The starting design is a 63-residue minibinder aimed at a family 9 carbohydrate-binding protein from Caldicoprobacter.

Target sequence: MRIFYSETRFYLLFKAFEQEIRAECLNINDPVCTDSCVEFFFNPDPEHDDRYINFEINPIGAFLLGIGADRYSRVLINDASPEIFDITTSVTKGSVQSYKGPLWTVEYFNSLLFYREILWRAGFSLW

Starting binder sequence: MIEFIIRQTEGALEVDVYVRFEDEPELREAARIRIYPDGSSESVENGVPGVRVSVDPDADDDQ

The binder lays two strands alongside strands of the target, pairing backbone to backbone. Its first strand runs beside target Phe41 and Asn43, while its second follows the target from Arg9 to Phe17. All structures and binding effects here come from computation and have not been tested experimentally. Each round mutates the parent sequence, meaning the best binder so far.

## Round 1: Ile2Pro

Binder Ile2 sits in the loop before the first strand, against target Phe42 and Leu112. In the Ile2Pro variant, the predicted interaction with the target is greatly strengthened, and this becomes the parent sequence.

Proline keeps Phe42 and trades Leu112 for target Phe10. Further along, binder Glu3 settles against target Tyr52, and binder Arg7 gains a backbone hydrogen bond with target Glu39. The rigid ring probably suits these aromatic neighbors and helps align the strand that follows.

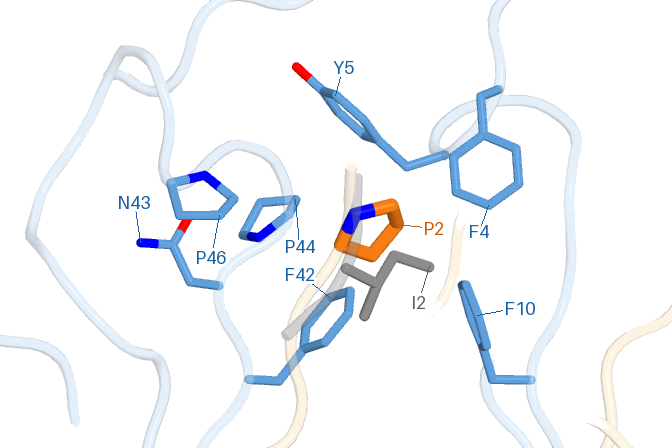
Ile2Pro near target Phe10, Phe42 and Pro44, with the old side chain in gray, the new one in orange and target residues in blue. Throughout, dashed lines are the polar contacts of just the one model drawn; the description keeps to bonds found in a majority of the models.

## Round 2: Glu10Ala, Ala12Pro and Asp16Thr

In the binder's loop between the strands, Glu10 grazes target Glu18, and Ala12 both packs against target Phe17 and bonds to its backbone. Binder Asp16 pairs with the backbone of target Leu13. Under these mutations, modeled binding is much worse.

All three positions keep their contacts, but the binder shifts, losing packing against target Phe10, Leu12 and Tyr52. This round alone cannot say which mutation is responsible.

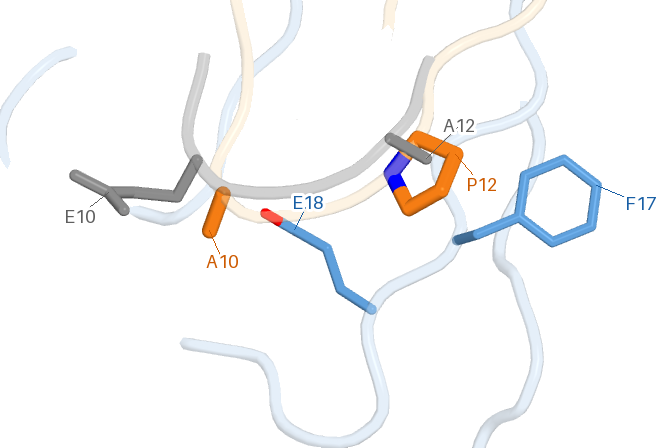
Ala12Pro and Glu10Ala beside target Phe17 and Glu18.

## Round 3: Glu14Val and Asp61Gly

Binder Glu14, on the second strand, pairs with the backbone of target Lys15 and rests against Phe17. Asp61, in the binder's tail, only brushes target Arg71. Following these mutations, the binder is expected to bind far less tightly.

The variant has no reliable modeled placement. Valine may be too short to replace glutamate here, though the tail mutation could also contribute.

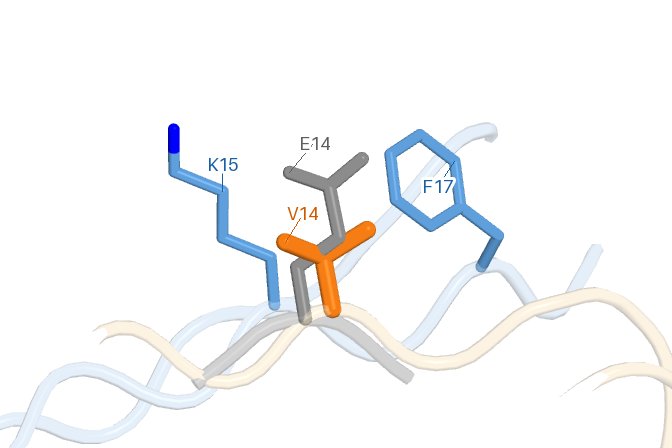
Glu14Val with target Lys15 and Phe17.

## Round 4: Val17Tyr and Asp62Trp

Binder Val17 packs against target Leu12, while binder Asp62 lies at the fringe of target Glu39 and Arg74. In silico, this pair should lower affinity sharply.

Again the complex cannot be modeled with confidence. Both replacements are bulky, and tyrosine may crowd a space that fits valine, but the two effects cannot be separated.

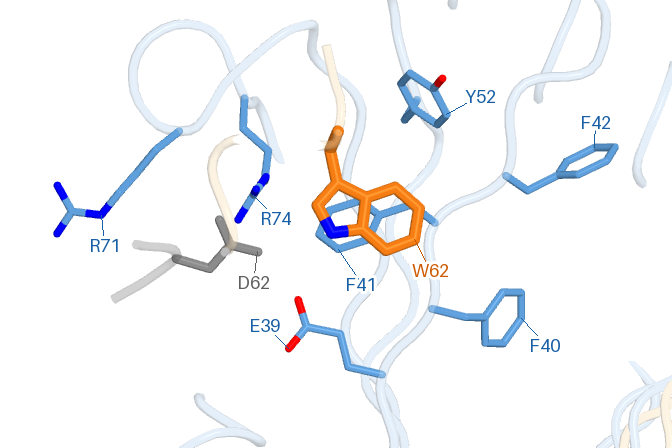
Asp62Trp, overlaid on the parent's pose, near target Glu39, Phe41, Arg71 and Arg74.

## Round 5: Ala12Asp and Tyr18Phe

Binder Ala12 meets target Phe17, and binder Tyr18 meets target Tyr11, each through packing and a backbone hydrogen bond. In this variant, the predicted interaction is essentially preserved, and the parent stays unchanged.

Both new residues keep those contacts, suggesting that the hydroxyl of Tyr18 is dispensable. Nearby, binder Glu14 exchanges its packing on target Phe17 for a salt bridge with Lys15.

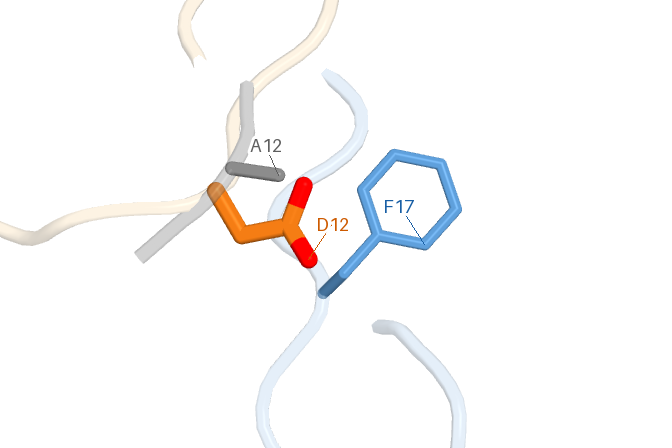
Ala12Asp next to target Phe17.

## Round 6: Glu3Leu

Binder Glu3 pairs with the backbone of target Asn43, and it both hydrogen bonds to and packs against target Tyr52. Under Glu3Leu, computed binding is far worse.

No convincing pose emerges. Leucine offers a nonpolar surface but no side-chain hydrogen bond, so the polar link to Tyr52 may be important for seating this strand.

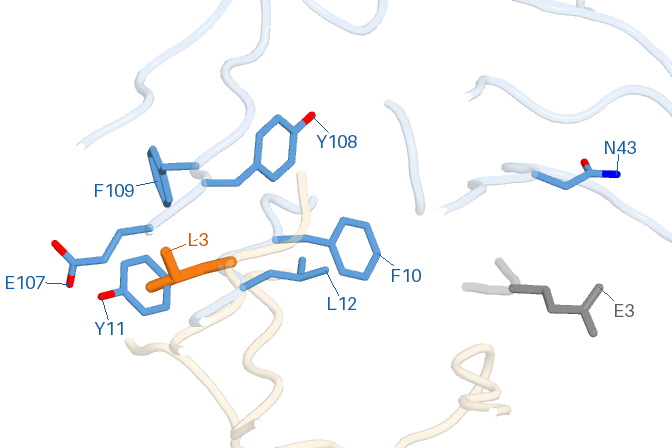
Glu3Leu, overlaid on the parent's pose, with target Phe10, Leu12, Asn43 and Phe109.

## Round 7: Asp16Thr

Binder Asp16, whose contact is the backbone bond with target Leu13, now changes alone. Following Asp16Thr, the binder is predicted to bind less tightly.

The backbone bond survives, but the pose shifts and binder Pro2 leaves target Phe10, as in round 2. This mutation therefore probably accounts for part of that earlier loss. Threonine usually suits strands, and the local contacts do not explain why aspartate does better.

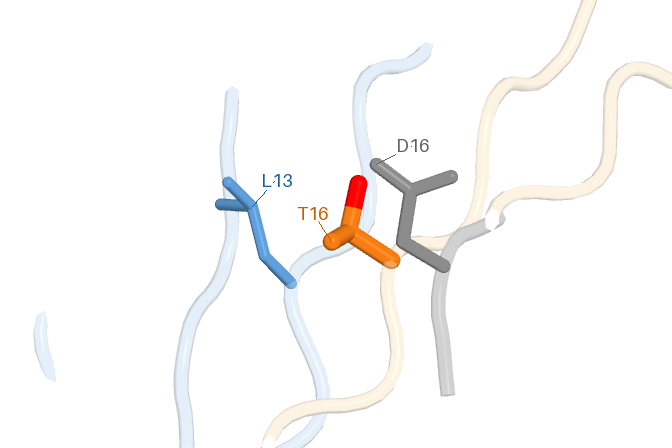
Asp16Thr opposite target Leu13.

## Round 8: Met1Arg

Binder Met1 makes only glancing contact with target Asn43, Pro44 and Pro46. In silico, Met1Arg should reduce affinity substantially.

Arginine still skims Asn43 and Pro46, and binder Glu22 picks up target Ser6. A positive charge may be unwelcome at this end, but such small contact changes leave the large drop unexplained.

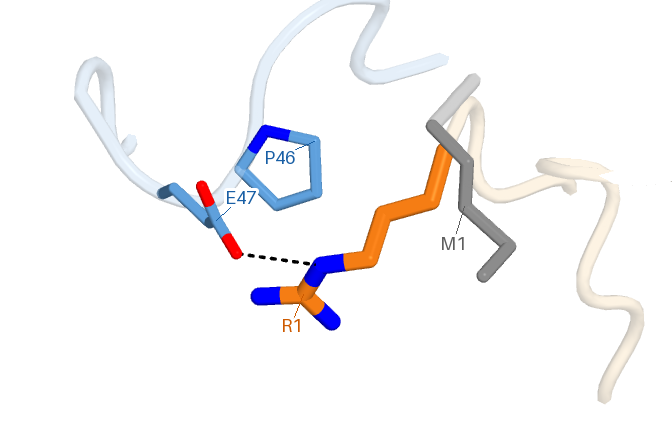
Met1Arg near target Pro46 and Glu47.

## Round 9: Glu3Ile and Arg20Glu

Binder Glu3 engages target Asn43 and Tyr52. Binder Arg20 pairs with the backbone of target Arg9, bringing two positive charges close together. In this variant, the modeled interaction is severely weakened.

The binder finds no dependable pose. Reversing the charge at position 20 ought to remove a repulsion, but isoleucine, like leucine in round 6, cannot hydrogen bond to Tyr52 through its side chain. That makes position 3 the likelier cause.

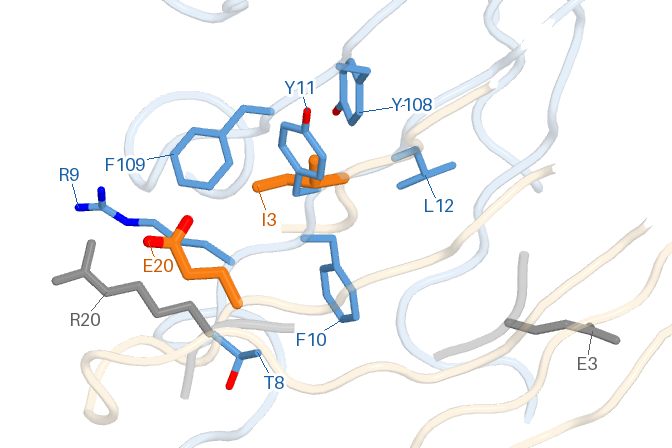
Glu3Ile and Arg20Glu, overlaid on the parent's pose, with target Arg9, Phe10, Tyr11 and Leu12.

## Round 10: Ala12Leu and Gln63Glu

Binder Ala12 lies against target Phe17, and the binder's last residue, Gln63, grazes target Arg71. Under these mutations, predicted binding is worse.

Leucine keeps alanine's contacts, and glutamate forms no salt bridge with Arg71. Meanwhile, binder Val17 loses its packing on target Leu12. Either mutation could be behind this small rearrangement.

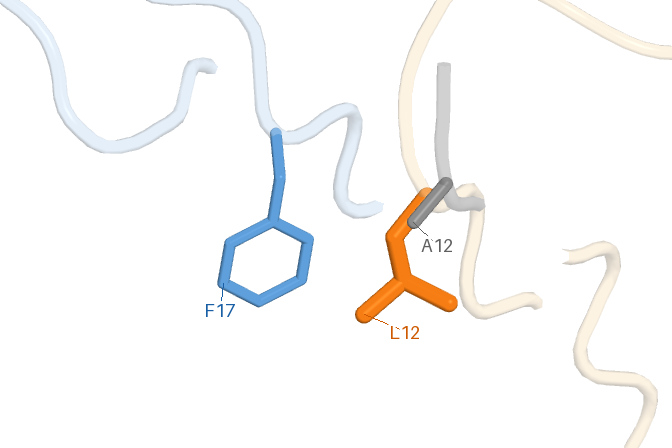
Ala12Leu beside target Phe17.

## Round 11: Phe4Ile, Arg20Gln and Asp62Trp

Binder Phe4 nestles among target Phe10, Leu12, Phe40 and Phe42. Binder Arg20 faces target Arg9, and binder Asp62 lightly touches target Glu39 and Arg74. Following these mutations, the binder is expected to bind much less tightly.

The pose moves. Ile4 now packs against target Met1, Phe14 and Phe40, Gln20 has no steady partner, and Trp62 lands on target Arg2 and Leu13. Binder Arg7 also loses its salt bridge with target Glu39. Isoleucine may fill the hydrophobic cluster poorly, though Trp62 was also present in round 4's large loss.

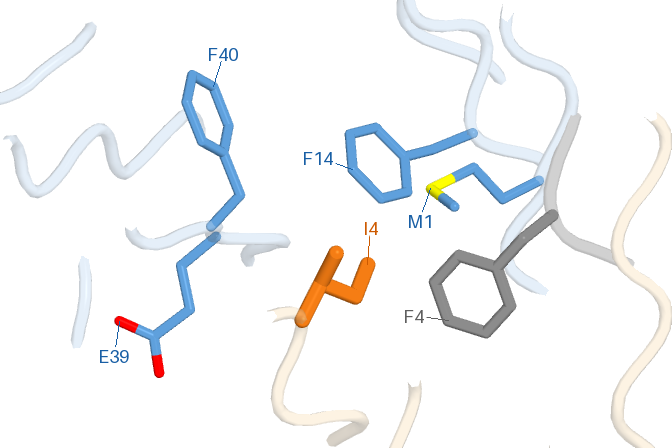
Phe4Ile, with the old binder overlaid on the new pose, near target Met1, Phe14, Glu39 and Phe40.

## Round 12: Glu10Ala, Ala12Pro and Arg20Gln

Binder Glu10 brushes target Glu18, Ala12 sits on target Phe17, and Arg20 lies close to the like-charged target Arg9. In silico, this combination should raise affinity, and all three mutations enter the parent sequence.

Gln20 keeps the backbone bond to Arg9 without the repulsion. Ala10 removes an acid from beside Glu18, and Pro12 may stiffen the loop while holding on to Phe17. None can be credited individually, but the same loop mutations appeared in round 2, which further implicates Asp16Thr there.

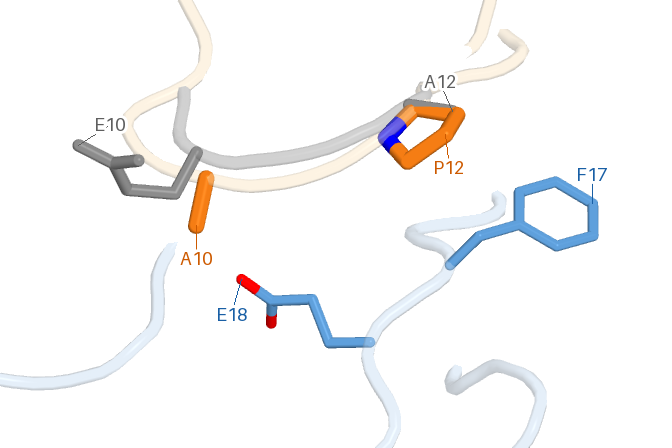
Ala12Pro and Glu10Ala with target Phe17 and Glu18.

## Round 13: Glu14Asp

Binder Glu14 bonds to the backbone of target Lys15 and reaches Phe17. In the Glu14Asp variant, the computed interaction is greatly weakened.

Aspartate keeps the charge and backbone bond but no longer packs against Phe17, and the binder also loses packing on target Phe10, Leu12 and Phe14. Together with round 3, this suggests that side-chain length matters. The Phe17 contact alone is unlikely to be the reason, since round 5 gave it up without a clear cost.

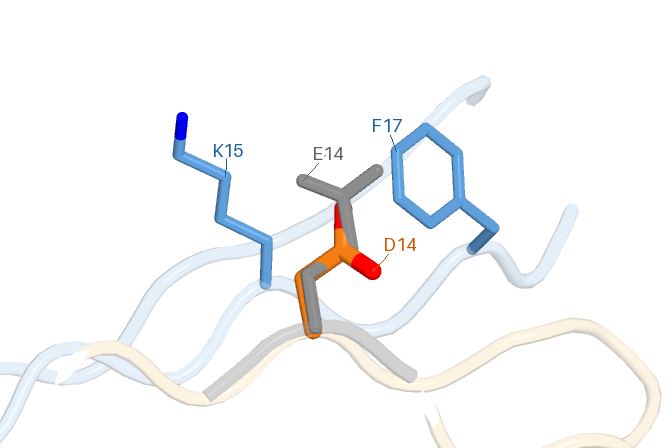
Glu14Asp beside target Lys15 and Phe17.

## Round 14: Asp16Leu and Asp60Tyr

Binder Asp16 pairs with target Leu13, and in the current parent, binder Asp60 forms a salt bridge with target Arg74. Under these mutations, modeled binding is much worse.

Leu16 adds packing against Leu13, but Tyr60 gives up the salt bridge and merely grazes target Arg71. Packing on target Phe14, Phe17 and Phe40 is also lost. Both mutations are suspects, and the added hydrophobic contact apparently cannot offset these losses.

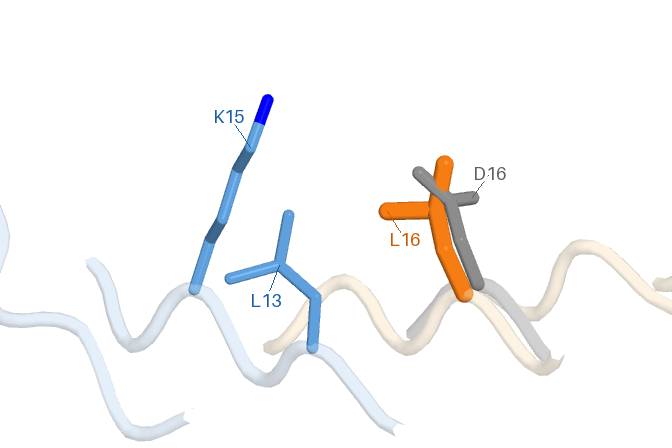
Asp16Leu with target Leu13 and Lys15.

## Round 15: Gly11Thr and Ile33Val

Binder Gly11 lightly touches target Phe17 and Glu18, while Ile33, on the binder's third strand, has no lasting target contact. Following these mutations, the binder is predicted to bind more tightly, and both are carried forward.

Thr11 only skims Phe17, and Val33 remains off the interface. However, binder Thr9 now packs against target Cys37 and hydrogen bonds to its backbone, while binder Ile6 leaves target Phe14. The benefit seems indirect, perhaps from a reshaped loop, though either mutation could contribute.

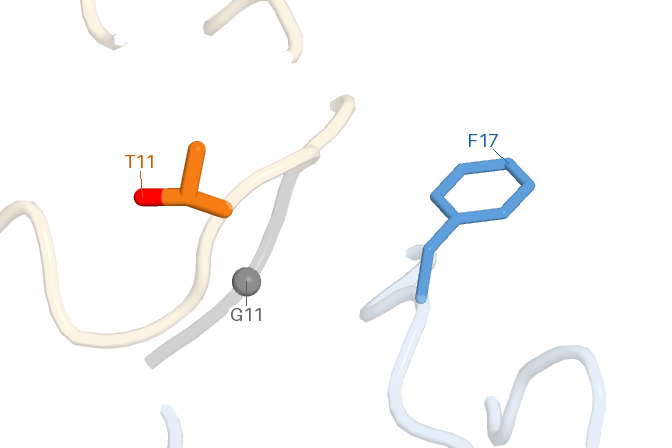
Gly11Thr near target Phe17.

## Round 16: Phe4Leu and Leu13Ile

Binder Phe4 contacts target Phe10, Leu12, Phe40 and Phe42, and binder Leu13 rests on target Ala16. In silico, this pair should lower affinity.

Ile13 keeps Ala16, but Leu4 falls short of Phe10. In the binder's loop, Thr11 gains a hydrogen bond to target Glu18 while Thr9 lets go of target Cys37. As in round 11, the aromatic ring plausibly fills the cluster better, although neither round changes position 4 alone.

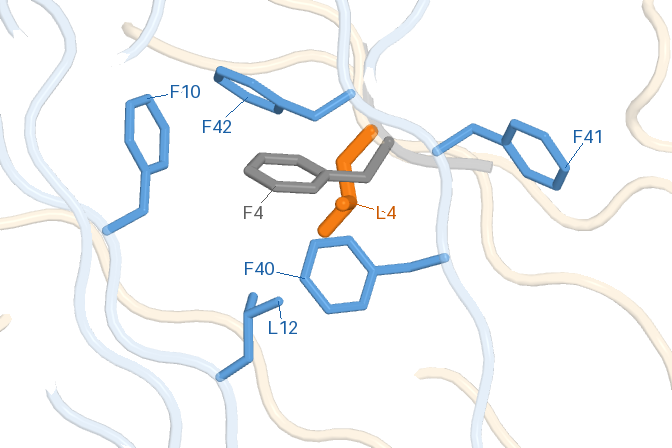
Phe4Leu among target Phe10, Leu12, Phe40 and Phe42.

## Round 17: Glu22Asp

Binder Glu22, just past the second strand, packs against target Glu7 despite their shared negative charge. In the Glu22Asp variant, the predicted interaction is about the same, so the parent is retained.

Aspartate gains a backbone hydrogen bond with Glu7 and packs against target Ser6, with the charges no longer close. Why this brings no clear benefit is not evident from the contacts.

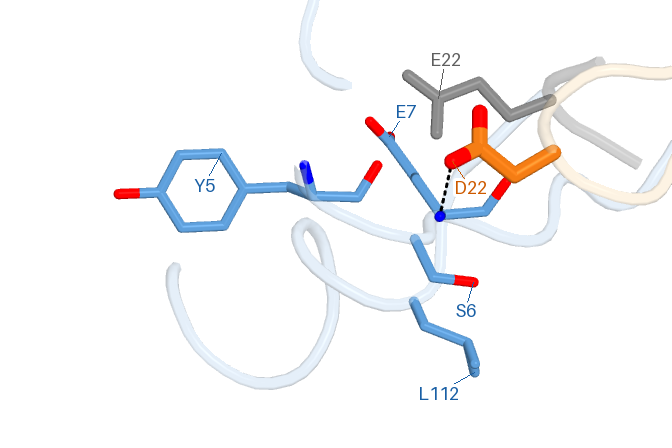
Glu22Asp near target Ser6 and Glu7.

## What this target wants

The best design is the round 15 sequence, combining Ile2Pro, Glu10Ala, Gly11Thr, Ala12Pro, Arg20Gln and Ile33Val. Its interface is modeled with confidence, and it is predicted to bind far better than the starting design.

Final binder sequence: MPEFIIRQTATPLEVDVYVQFEDEPELREAARVRIYPDGSSESVENGVPGVRVSVDPDADDDQ

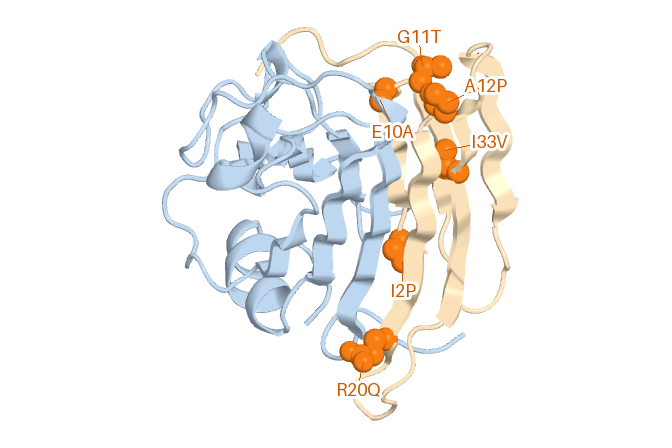
The final complex, with the target in pale blue, the binder in pale orange and side chains that differ from the start as orange spheres.

The predictions favor two binder strands paired with the target's backbone and supported by hydrophobic packing. On the first, they favor proline leading in at position 2, glutamate at 3 for its hydrogen bond to target Tyr52, and phenylalanine at 4 for the cluster around target Phe10 and Phe42. Binder Ile5 and Arg7 extend the pairing along target Phe41 and Glu39.

On the second strand, the favored residues are a long glutamate at 14, aspartate at 16, compact valine at 17 and an aromatic ring at 18. Neutral glutamine at 20, opposite target Arg9, and the loop of Ala10, Thr11 and Pro12 are also favored, though each arrived alongside other mutations.

The clearest things to avoid, according to the predictions, are arginine at binder position 1, aliphatic side chains at 3, a shorter side chain at 14 and threonine at 16. Smaller residues at 4 and bulky aromatics at 17, 60 or 62 also look unfavorable, but that evidence comes only from combined mutations.